Mutating a nanobody against a MoaD/ThiS family protein

The target is a MoaD/ThiS family protein from a Syntrophomonadaceae bacterium: MQYCDKKEKDDGMQISYRALGELKQKMNPAEGVIKTEDQLDVETLLGILGINRKDLVIMVNDHKADVGDLLRDGDRVVIIPFVVGG

The starting nanobody, numbered sequentially along its chain, is: QVQLVESGGGSVQAGGSLRLSCAASGNTSSLLIMGWFRQGPGKEREGVASILTDDGRTYYTDSVKGRFTISQDNAKNTIYLQMNSLKPEDTAMYFCAGFDLAAIIAGGDDLYHYWGRGTQVTVSS

This is the structural model for those sequences.
């Protein structure tokens, strides 16, 4: 199926994401775009990405966000593990 | 640029207490996470504790939970590590580290960007 890469969404929403630190090694891909026509919050985005940790800092458009915050078309999400390493 | 300067290290008998301080100076407004790391003899550096500077949430490695407490004084741009019930296994050089939000906005992938020179903690039996 070759259609999904080229289709434009007239009324949909696209969220860009990038995971940092150890998440980069556990996710494939560690960055990408989520496309949806439904309302989406941070917690649901994390679920779509298979992330179920509580030790995260979430940035949306360079501002810290809460897991209940709603996402908007074009939002850029950075997922930062709150881990001390080792 | 940010400078991190640790203090409060020293020698103590097992069961004793020490309080480490890390003073941050320079362009500190973008430090989102600060933390303590340690490196013992013959070991790799490991994380000990971290704190989110804006809301005070904390994280601890399992071996120090219940014994160590990270805290902050935002007015002084300083974090602390209260170390109680110290064990010989806690003997290490302790480093302060900072995670710079500005580096992430610029597209960086590394978690900790600033490091102090360390302060030695020695726990004798």
């Amino acid at each position: 199926m070759q259609y999904c890469d080229k289709k434009e969404k007239d009324d949909g929403m696209q969220i860009s994401y990038r995971a940092l630190g150890e998440l980069k090694q556990k996710m494939n891909p560690a960055e990408g775009v989520i496309k949806t026509e439904d309302q989406l919050d941070v917690e649901t985005l994390l679920g779509i990405l298979g992330i179920n940790r509580k030790d995260l800092v979430i940035m949306v458009n360079d501002h810290k966000a809460d897991v209940g915050d709603l996402l908007r078309d074009g939002d850029r999400v950075v997922i930062i593990p709150f881990v001390v390493g080792g | 640029q940010v400078q991190l300067v640790e203090s409060g290290g020293g020698s103590v008998q097992a069961g004793g207490s020490l309080r480490l301080s890390c003073a941050a100076s320079g362009n500190t407004s973008s430090l989102l996470i600060m933390g303590w790391f340690r490196q013992g003899p013959g070991k790799e550096r490991e994380g000990v504790a971290s704190i989110l500077t804006d809301d005070g949430r904390t994280y601890y490695t399992d071996s120090v939970k219940g014994r160590f407490t990270i805290s902050q004084d935002n007015a002084k741009n300083t974090i602390y590590l209260q170390m109680n019930s110290l064990k010989p296994e806690d003997t290490a050089m302790y480093f302060c580290a900072g995670f710079d939000l500005a580096a992430i906005i610029a597209g960086g992938d590394d978690l900790y960007h600033y490091w102090g020179r360390g302060t030695q903690v020695t726990v004798s039996s």

Nothing here is measured: the structures are predictions, and each outcome comes from comparing modelled interfaces.

The first variant changes binder Ile33 to Met in CDR1, and predicted binding is about the same. Both side chains rest on target Phe82, so one hydrophobic residue appears to stand in for the other. The starting design remains the incumbent.

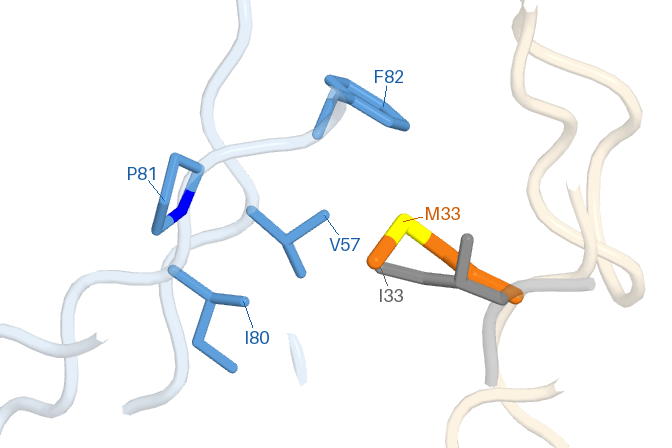
Ile33 to Met near target Val57, Ile80, Pro81 and Phe82, with the old side chain gray, the new one orange and target residues blue. In every panel, a dashed line is a polar contact in that particular model; the text follows the consensus of the predictions, so the two can differ.

Mutating binder Thr58 to Val in CDR2 also leaves predicted binding essentially unchanged. Either residue only grazes target Phe82, which may be why trading a hydroxyl for a methyl matters little. Thr58 stays.

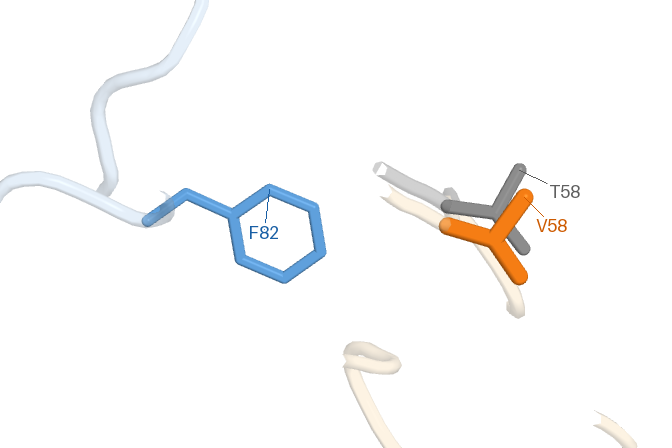
Thr58 to Val beside target Phe82.

Binder Leu52 to Pro in CDR2, together with Ile105 to Arg in CDR3, is predicted to improve binding. Proline keeps leucine's contacts with target Val57 and Phe82, while arginine turns simple packing against target Asp62 into a salt bridge. Binder Leu32 gains target Met59, and binder Ile33 gains target Val57. Around target Lys64, the binder loses Asp54's salt bridge but adds a Thr53 backbone hydrogen bond and sheds a like-charge approach from Arg57. Binder Gly108's backbone bond to target Arg18 also goes. Charge pairing and a stiffer CDR2 are both plausible contributors. This variant becomes the incumbent.

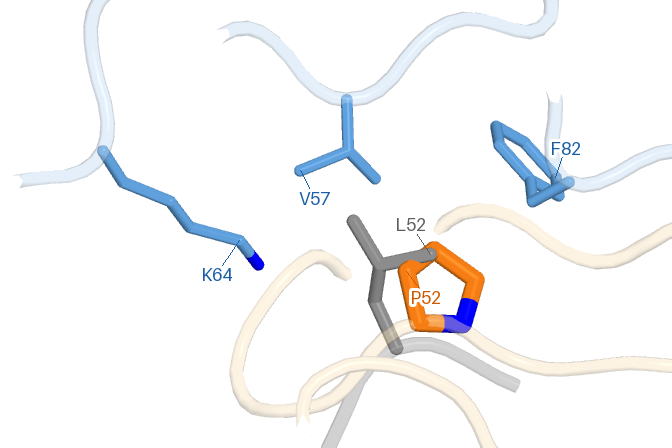
Leu52 to Pro with target Val57, Lys64 and Phe82.

Combining binder Pro52 to Leu, Arg57 to Trp and Ile104 to Leu is predicted to impair binding severely. Tryptophan still lies against target Phe82 but lacks arginine's hydrogen bonds to the backbone of target Lys54 and Leu56. In CDR3, Leu104 contacts target Val78 instead of Leu20. The Ile33 and Thr53 contacts gained with the incumbent disappear, so the loss may have several sources. The variant is dropped.

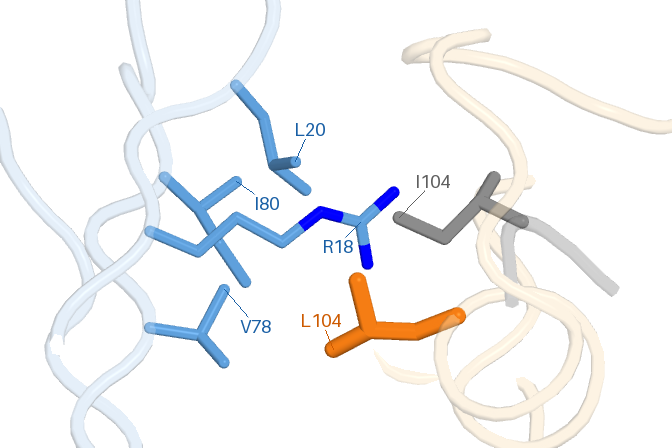
Ile104 to Leu with target Arg18, Leu20, Val78 and Ile80, the old binder overlaid on the new pose.

Next come binder Leu101 to Ile, Ile104 to Phe and Gly108 to Leu, all in CDR3, with no appreciable predicted effect. Ile101 settles against target Met59, which leucine only brushed. Phe104 spreads over target Arg18, Leu20 and Val78 but gives up a backbone hydrogen bond to Arg18, and position 108 has no stable contact either way. Gains and losses may cancel, and the incumbent stands.

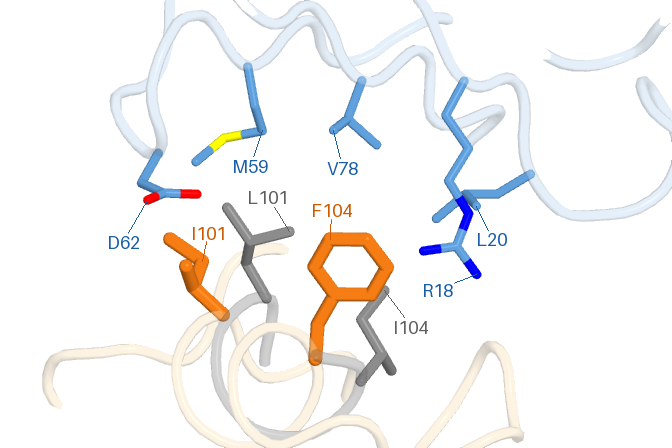
Ile104 to Phe and Leu101 to Ile with target Arg18, Leu20, Met59, Asp62 and Val78, the old binder overlaid on the new pose.

A variant with binder Leu32 to Met, Thr53 to Ser and Tyr59 to Asn is predicted to impair binding. Positions 32 and 53 keep their contacts with target Met59 and Lys64, respectively. The visible difference is at CDR2 position 59, where tyrosine covers target Phe82, Val83 and Val84 but the small, polar asparagine reaches only Phe82. Reduced hydrophobic cover is a likely cost, and none of the mutations is kept.

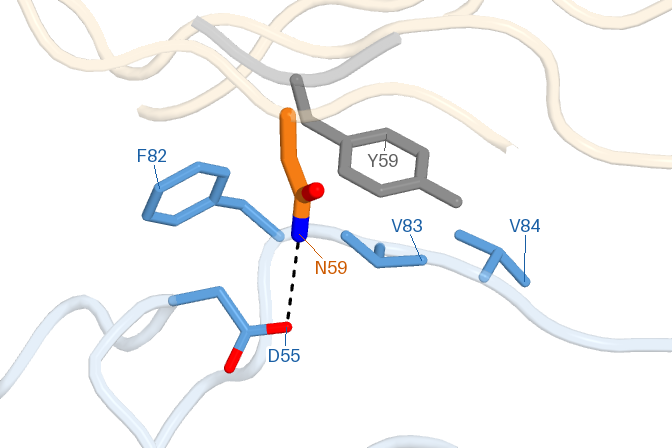
Tyr59 to Asn with target Asp55, Phe82, Val83 and Val84.

Binder Ile33 to Leu, Thr53 to Ser and Tyr59 to Phe together are predicted to impair binding sharply. Leu33 holds target Phe82 but loses Val57, while Phe59 exchanges target Val83 for Asp55. Ser53 preserves the backbone bond to target Lys64. These modest shifts do not readily explain so large a drop. The incumbent is retained.

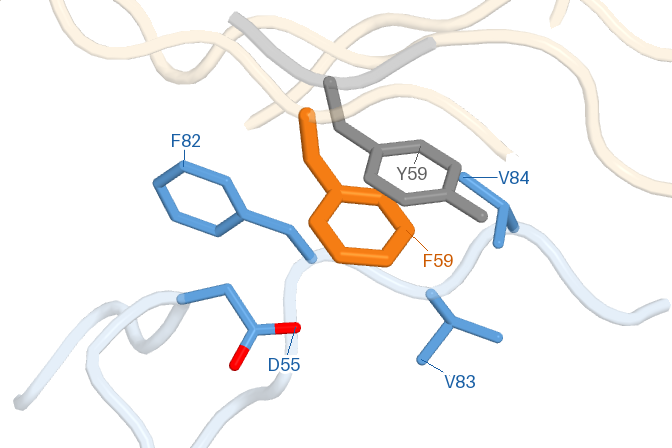
Tyr59 to Phe with target Asp55, Phe82, Val83 and Val84.

With binder Asp55 to Tyr, Ile104 to Lys and Tyr112 to Thr, the model predicts greatly impaired binding. It cannot place this variant reliably, so the new contacts are unknown. In the incumbent, binder Asp55 pairs with target Lys64, Ile104 lies on target Leu20, and Tyr112 skims target Val84. Removing the acid and putting a positive charge near target Leu20 and Arg18 could each be costly. The variant is discarded.

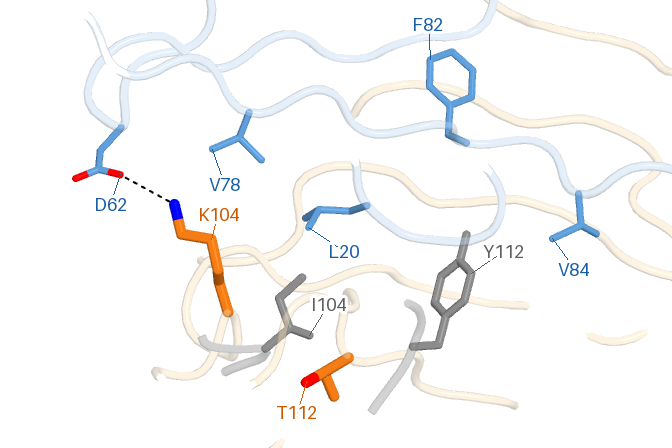
Ile104 to Lys and Tyr112 to Thr with target Leu20, Asp62, Val78, Phe82 and Val84.

Changing binder Asp55 to Glu, Tyr59 to Met and Phe99 to Tyr is predicted to improve binding. The longer acid maintains the salt bridge to target Lys64. Methionine keeps target Phe82 and Val83 and trades Val84 for target Asp55, while Tyr99 in CDR3 stays on target Ile80 but leaves Leu20. A flexible hydrophobic chain may fit position 59 well, though the contacts single out no cause. All three mutations enter the incumbent.

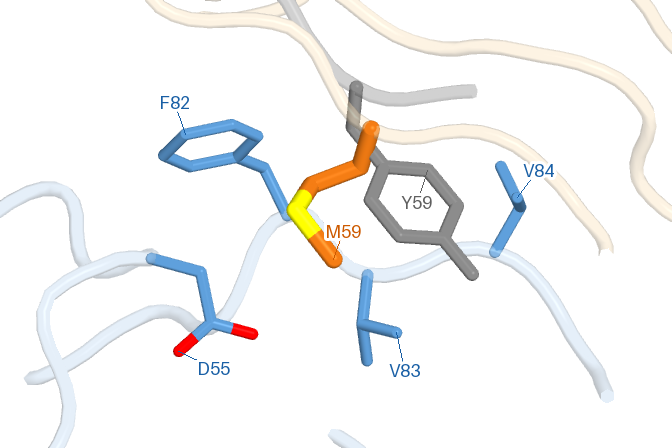
Tyr59 to Met with target Asp55, Phe82, Val83 and Val84.

The combination of binder Thr58 to Ser, Gly108 to Leu and Asp109 to Glu is predicted to impair binding markedly. Glu109 preserves the salt bridge to target Lys24, and the other two positions lose only faint contacts. The larger changes are elsewhere in CDR2: Ser50 loses its hydrogen bond to the target Phe82 backbone, Pro52 leaves target Val57, and Thr53 exchanges its backbone bond to target Lys64 for a different hydrogen bond. The loop may be seated less well. The incumbent holds.

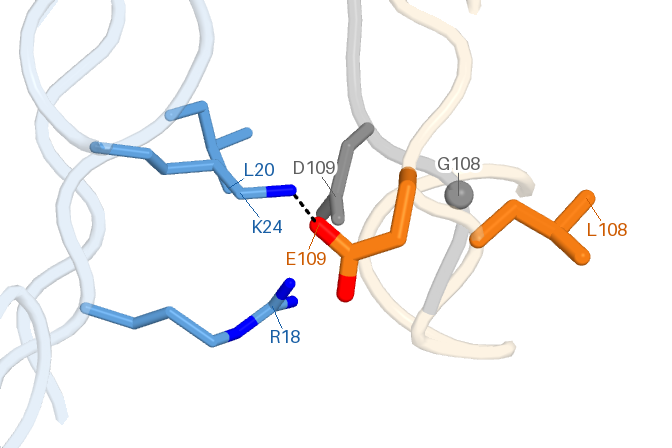
Asp109 to Glu and Gly108 to Leu with target Arg18, Leu20 and Lys24.

For binder Pro52 to Ile, Tyr99 to Ser and Asp110 to Arg, predicted binding is heavily impaired. Serine no longer reaches target Ile80, and arginine loses aspartate's hydrogen bond to the backbone of target Gly21. Ile52 touches the same residues as proline, yet the Ile33 contact with target Val57 and the Thr53 backbone bond vanish again, hinting that proline shapes its surroundings. Nothing is carried forward.

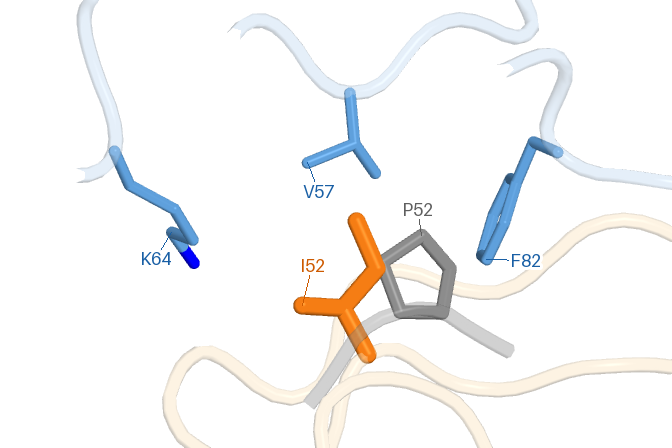
Pro52 to Ile with target Val57, Lys64 and Phe82.

Binder Thr53 to Leu, Tyr99 to Leu and Gly108 to Phe leave predicted binding about level. Leu53 retains the bond to target Lys64, as a backbone interaction allows. Leu99 makes only slight contact with target Ile80, and binder Ile104 leaves target Val78 and Ile80. Possibly in compensation, Phe108 forms a backbone bond to target Arg18 and binder Leu101 gains target Met59. The incumbent is unchanged.

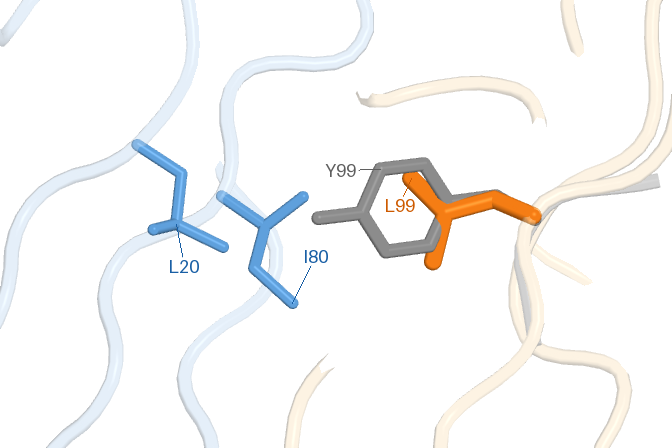
Tyr99 to Leu with target Leu20 and Ile80.

Taken together, binder Ser50 to Ala, Tyr99 to Phe and Leu101 to Ile are predicted to impair binding. Alanine touches target Phe82 but has no hydroxyl to bond with its backbone. Phe99 remains on target Ile80, and Ile101 moves from target Asp62 to Met59. The Thr53 backbone bond is also lost, and the missing hydrogen bonds may outweigh a regained salt bridge from binder Asp54 to target Lys64. The variant is set aside.

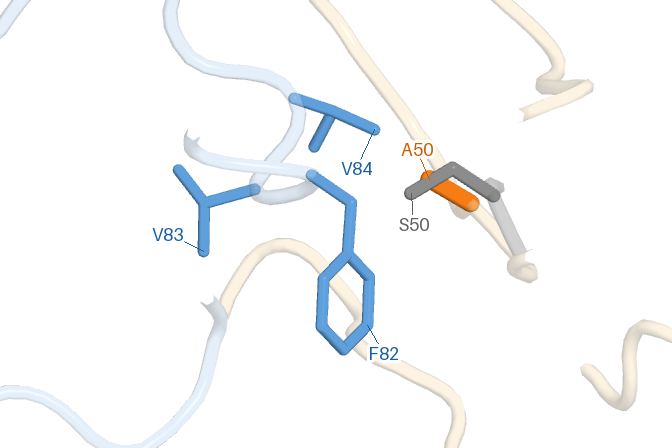
Ser50 to Ala with target Phe82, Val83 and Val84.

On its own, binder Leu101 to Tyr is predicted to improve binding. Leucine leans only on target Asp62, whereas tyrosine spans target Met59, Asp62 and Ile80 and hydrogen-bonds to Asp62. A ring with a hydroxyl seems well matched to this hydrophobic patch with an acidic edge. Binder Leu32 also gains target Val57, and the improvement comes despite binder Ile104 losing its hold on target Arg18, Val78 and Ile80. This is the new incumbent.

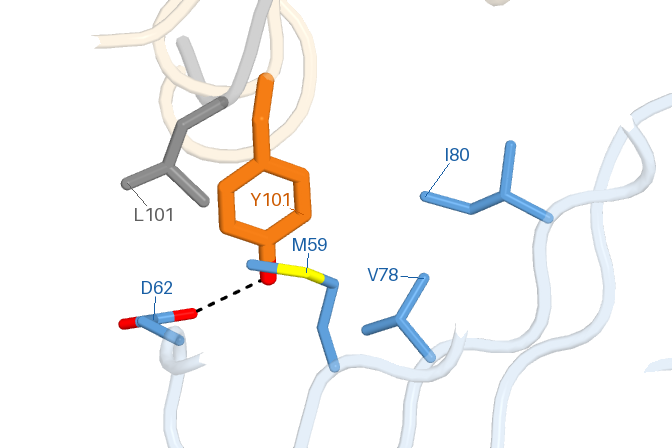
Leu101 to Tyr with target Met59, Asp62, Val78 and Ile80.

Mutating binder Tyr101 to Ala, Ile104 to Val and Asp110 to Asn is predicted to impair binding substantially. Alanine gives up tyrosine's packing and hydrogen bond and just grazes target Met59. Asn110 loses target Leu20 and the bond to the Gly21 backbone. Val104 picks up target Val78 and Ile80, apparently too little to compensate. The incumbent remains.

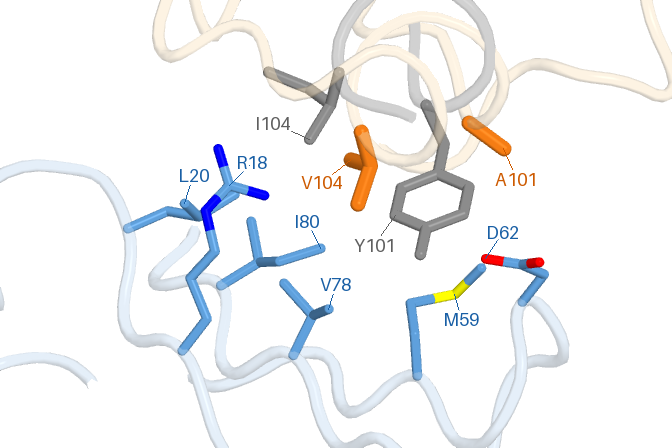
Tyr101 to Ala and Ile104 to Val with target Arg18, Leu20, Met59, Asp62, Val78 and Ile80.

A variant carrying binder Pro52 to Leu, Met59 to Tyr and Arg105 to Leu is predicted to impair binding strongly. Tyr59 trades target Asp55 for Val84. Leu105 still touches target Asp62 but offers no complementary charge, and binder Tyr101 loses its hydrogen bond to that acid. As in the other variants that replace Pro52, the Ile33 contact with target Val57 and the Thr53 backbone bond are gone. These mutations are not kept.

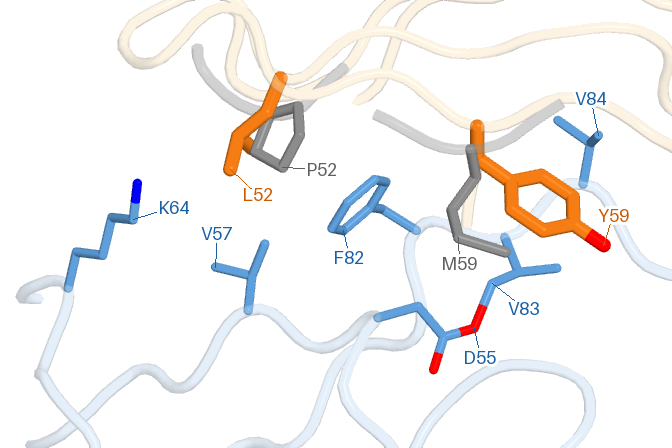
Met59 to Tyr and Pro52 to Leu with target Asp55, Val57, Lys64, Phe82, Val83 and Val84.

The best design overall carries Leu52 to Pro, Asp55 to Glu, Tyr59 to Met, Phe99 to Tyr, Leu101 to Tyr and Ile105 to Arg. It has a confidently modelled interface and is predicted to bind far better than the start. Its sequence is: QVQLVESGGGSVQAGGSLRLSCAASGNTSSLLIMGWFRQGPGKEREGVASIPTDEGRTMYTDSVKGRFTISQDNAKNTIYLQMNSLKPEDTAMYFCAGYDYAAIRAGGDDLYHYWGRGTQVTVSS

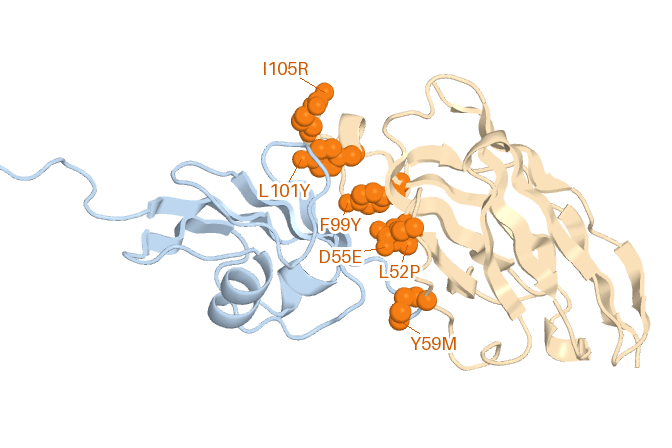
The final complex, with the target pale blue, the binder pale orange and side chains that differ from the start as orange spheres.

The predictions favor hydrophobic cover over target Val57, Met59, Ile80, Phe82 and Val83, supplied by binder Leu32, Ile33, Pro52, Met59, Tyr99 and Tyr101. Tyr101 has the clearest support, since its gain is isolated, and it combines bulk with a hydrogen bond to target Asp62. The other preferences are inferred from combined mutations: proline at binder position 52, an acid at 55 facing target Lys64, and arginine at 105 beside target Asp62. The models also favor binder Ser50, Arg57 and Asp110, which hydrogen-bond to the target's backbone, and an intact backbone bond from binder position 53 to target Lys64. They disfavor variants that replace Pro52, remove those hydrogen bonds, put small side chains at binder positions 59, 99 or 101, or introduce a positive charge at 104 or 110.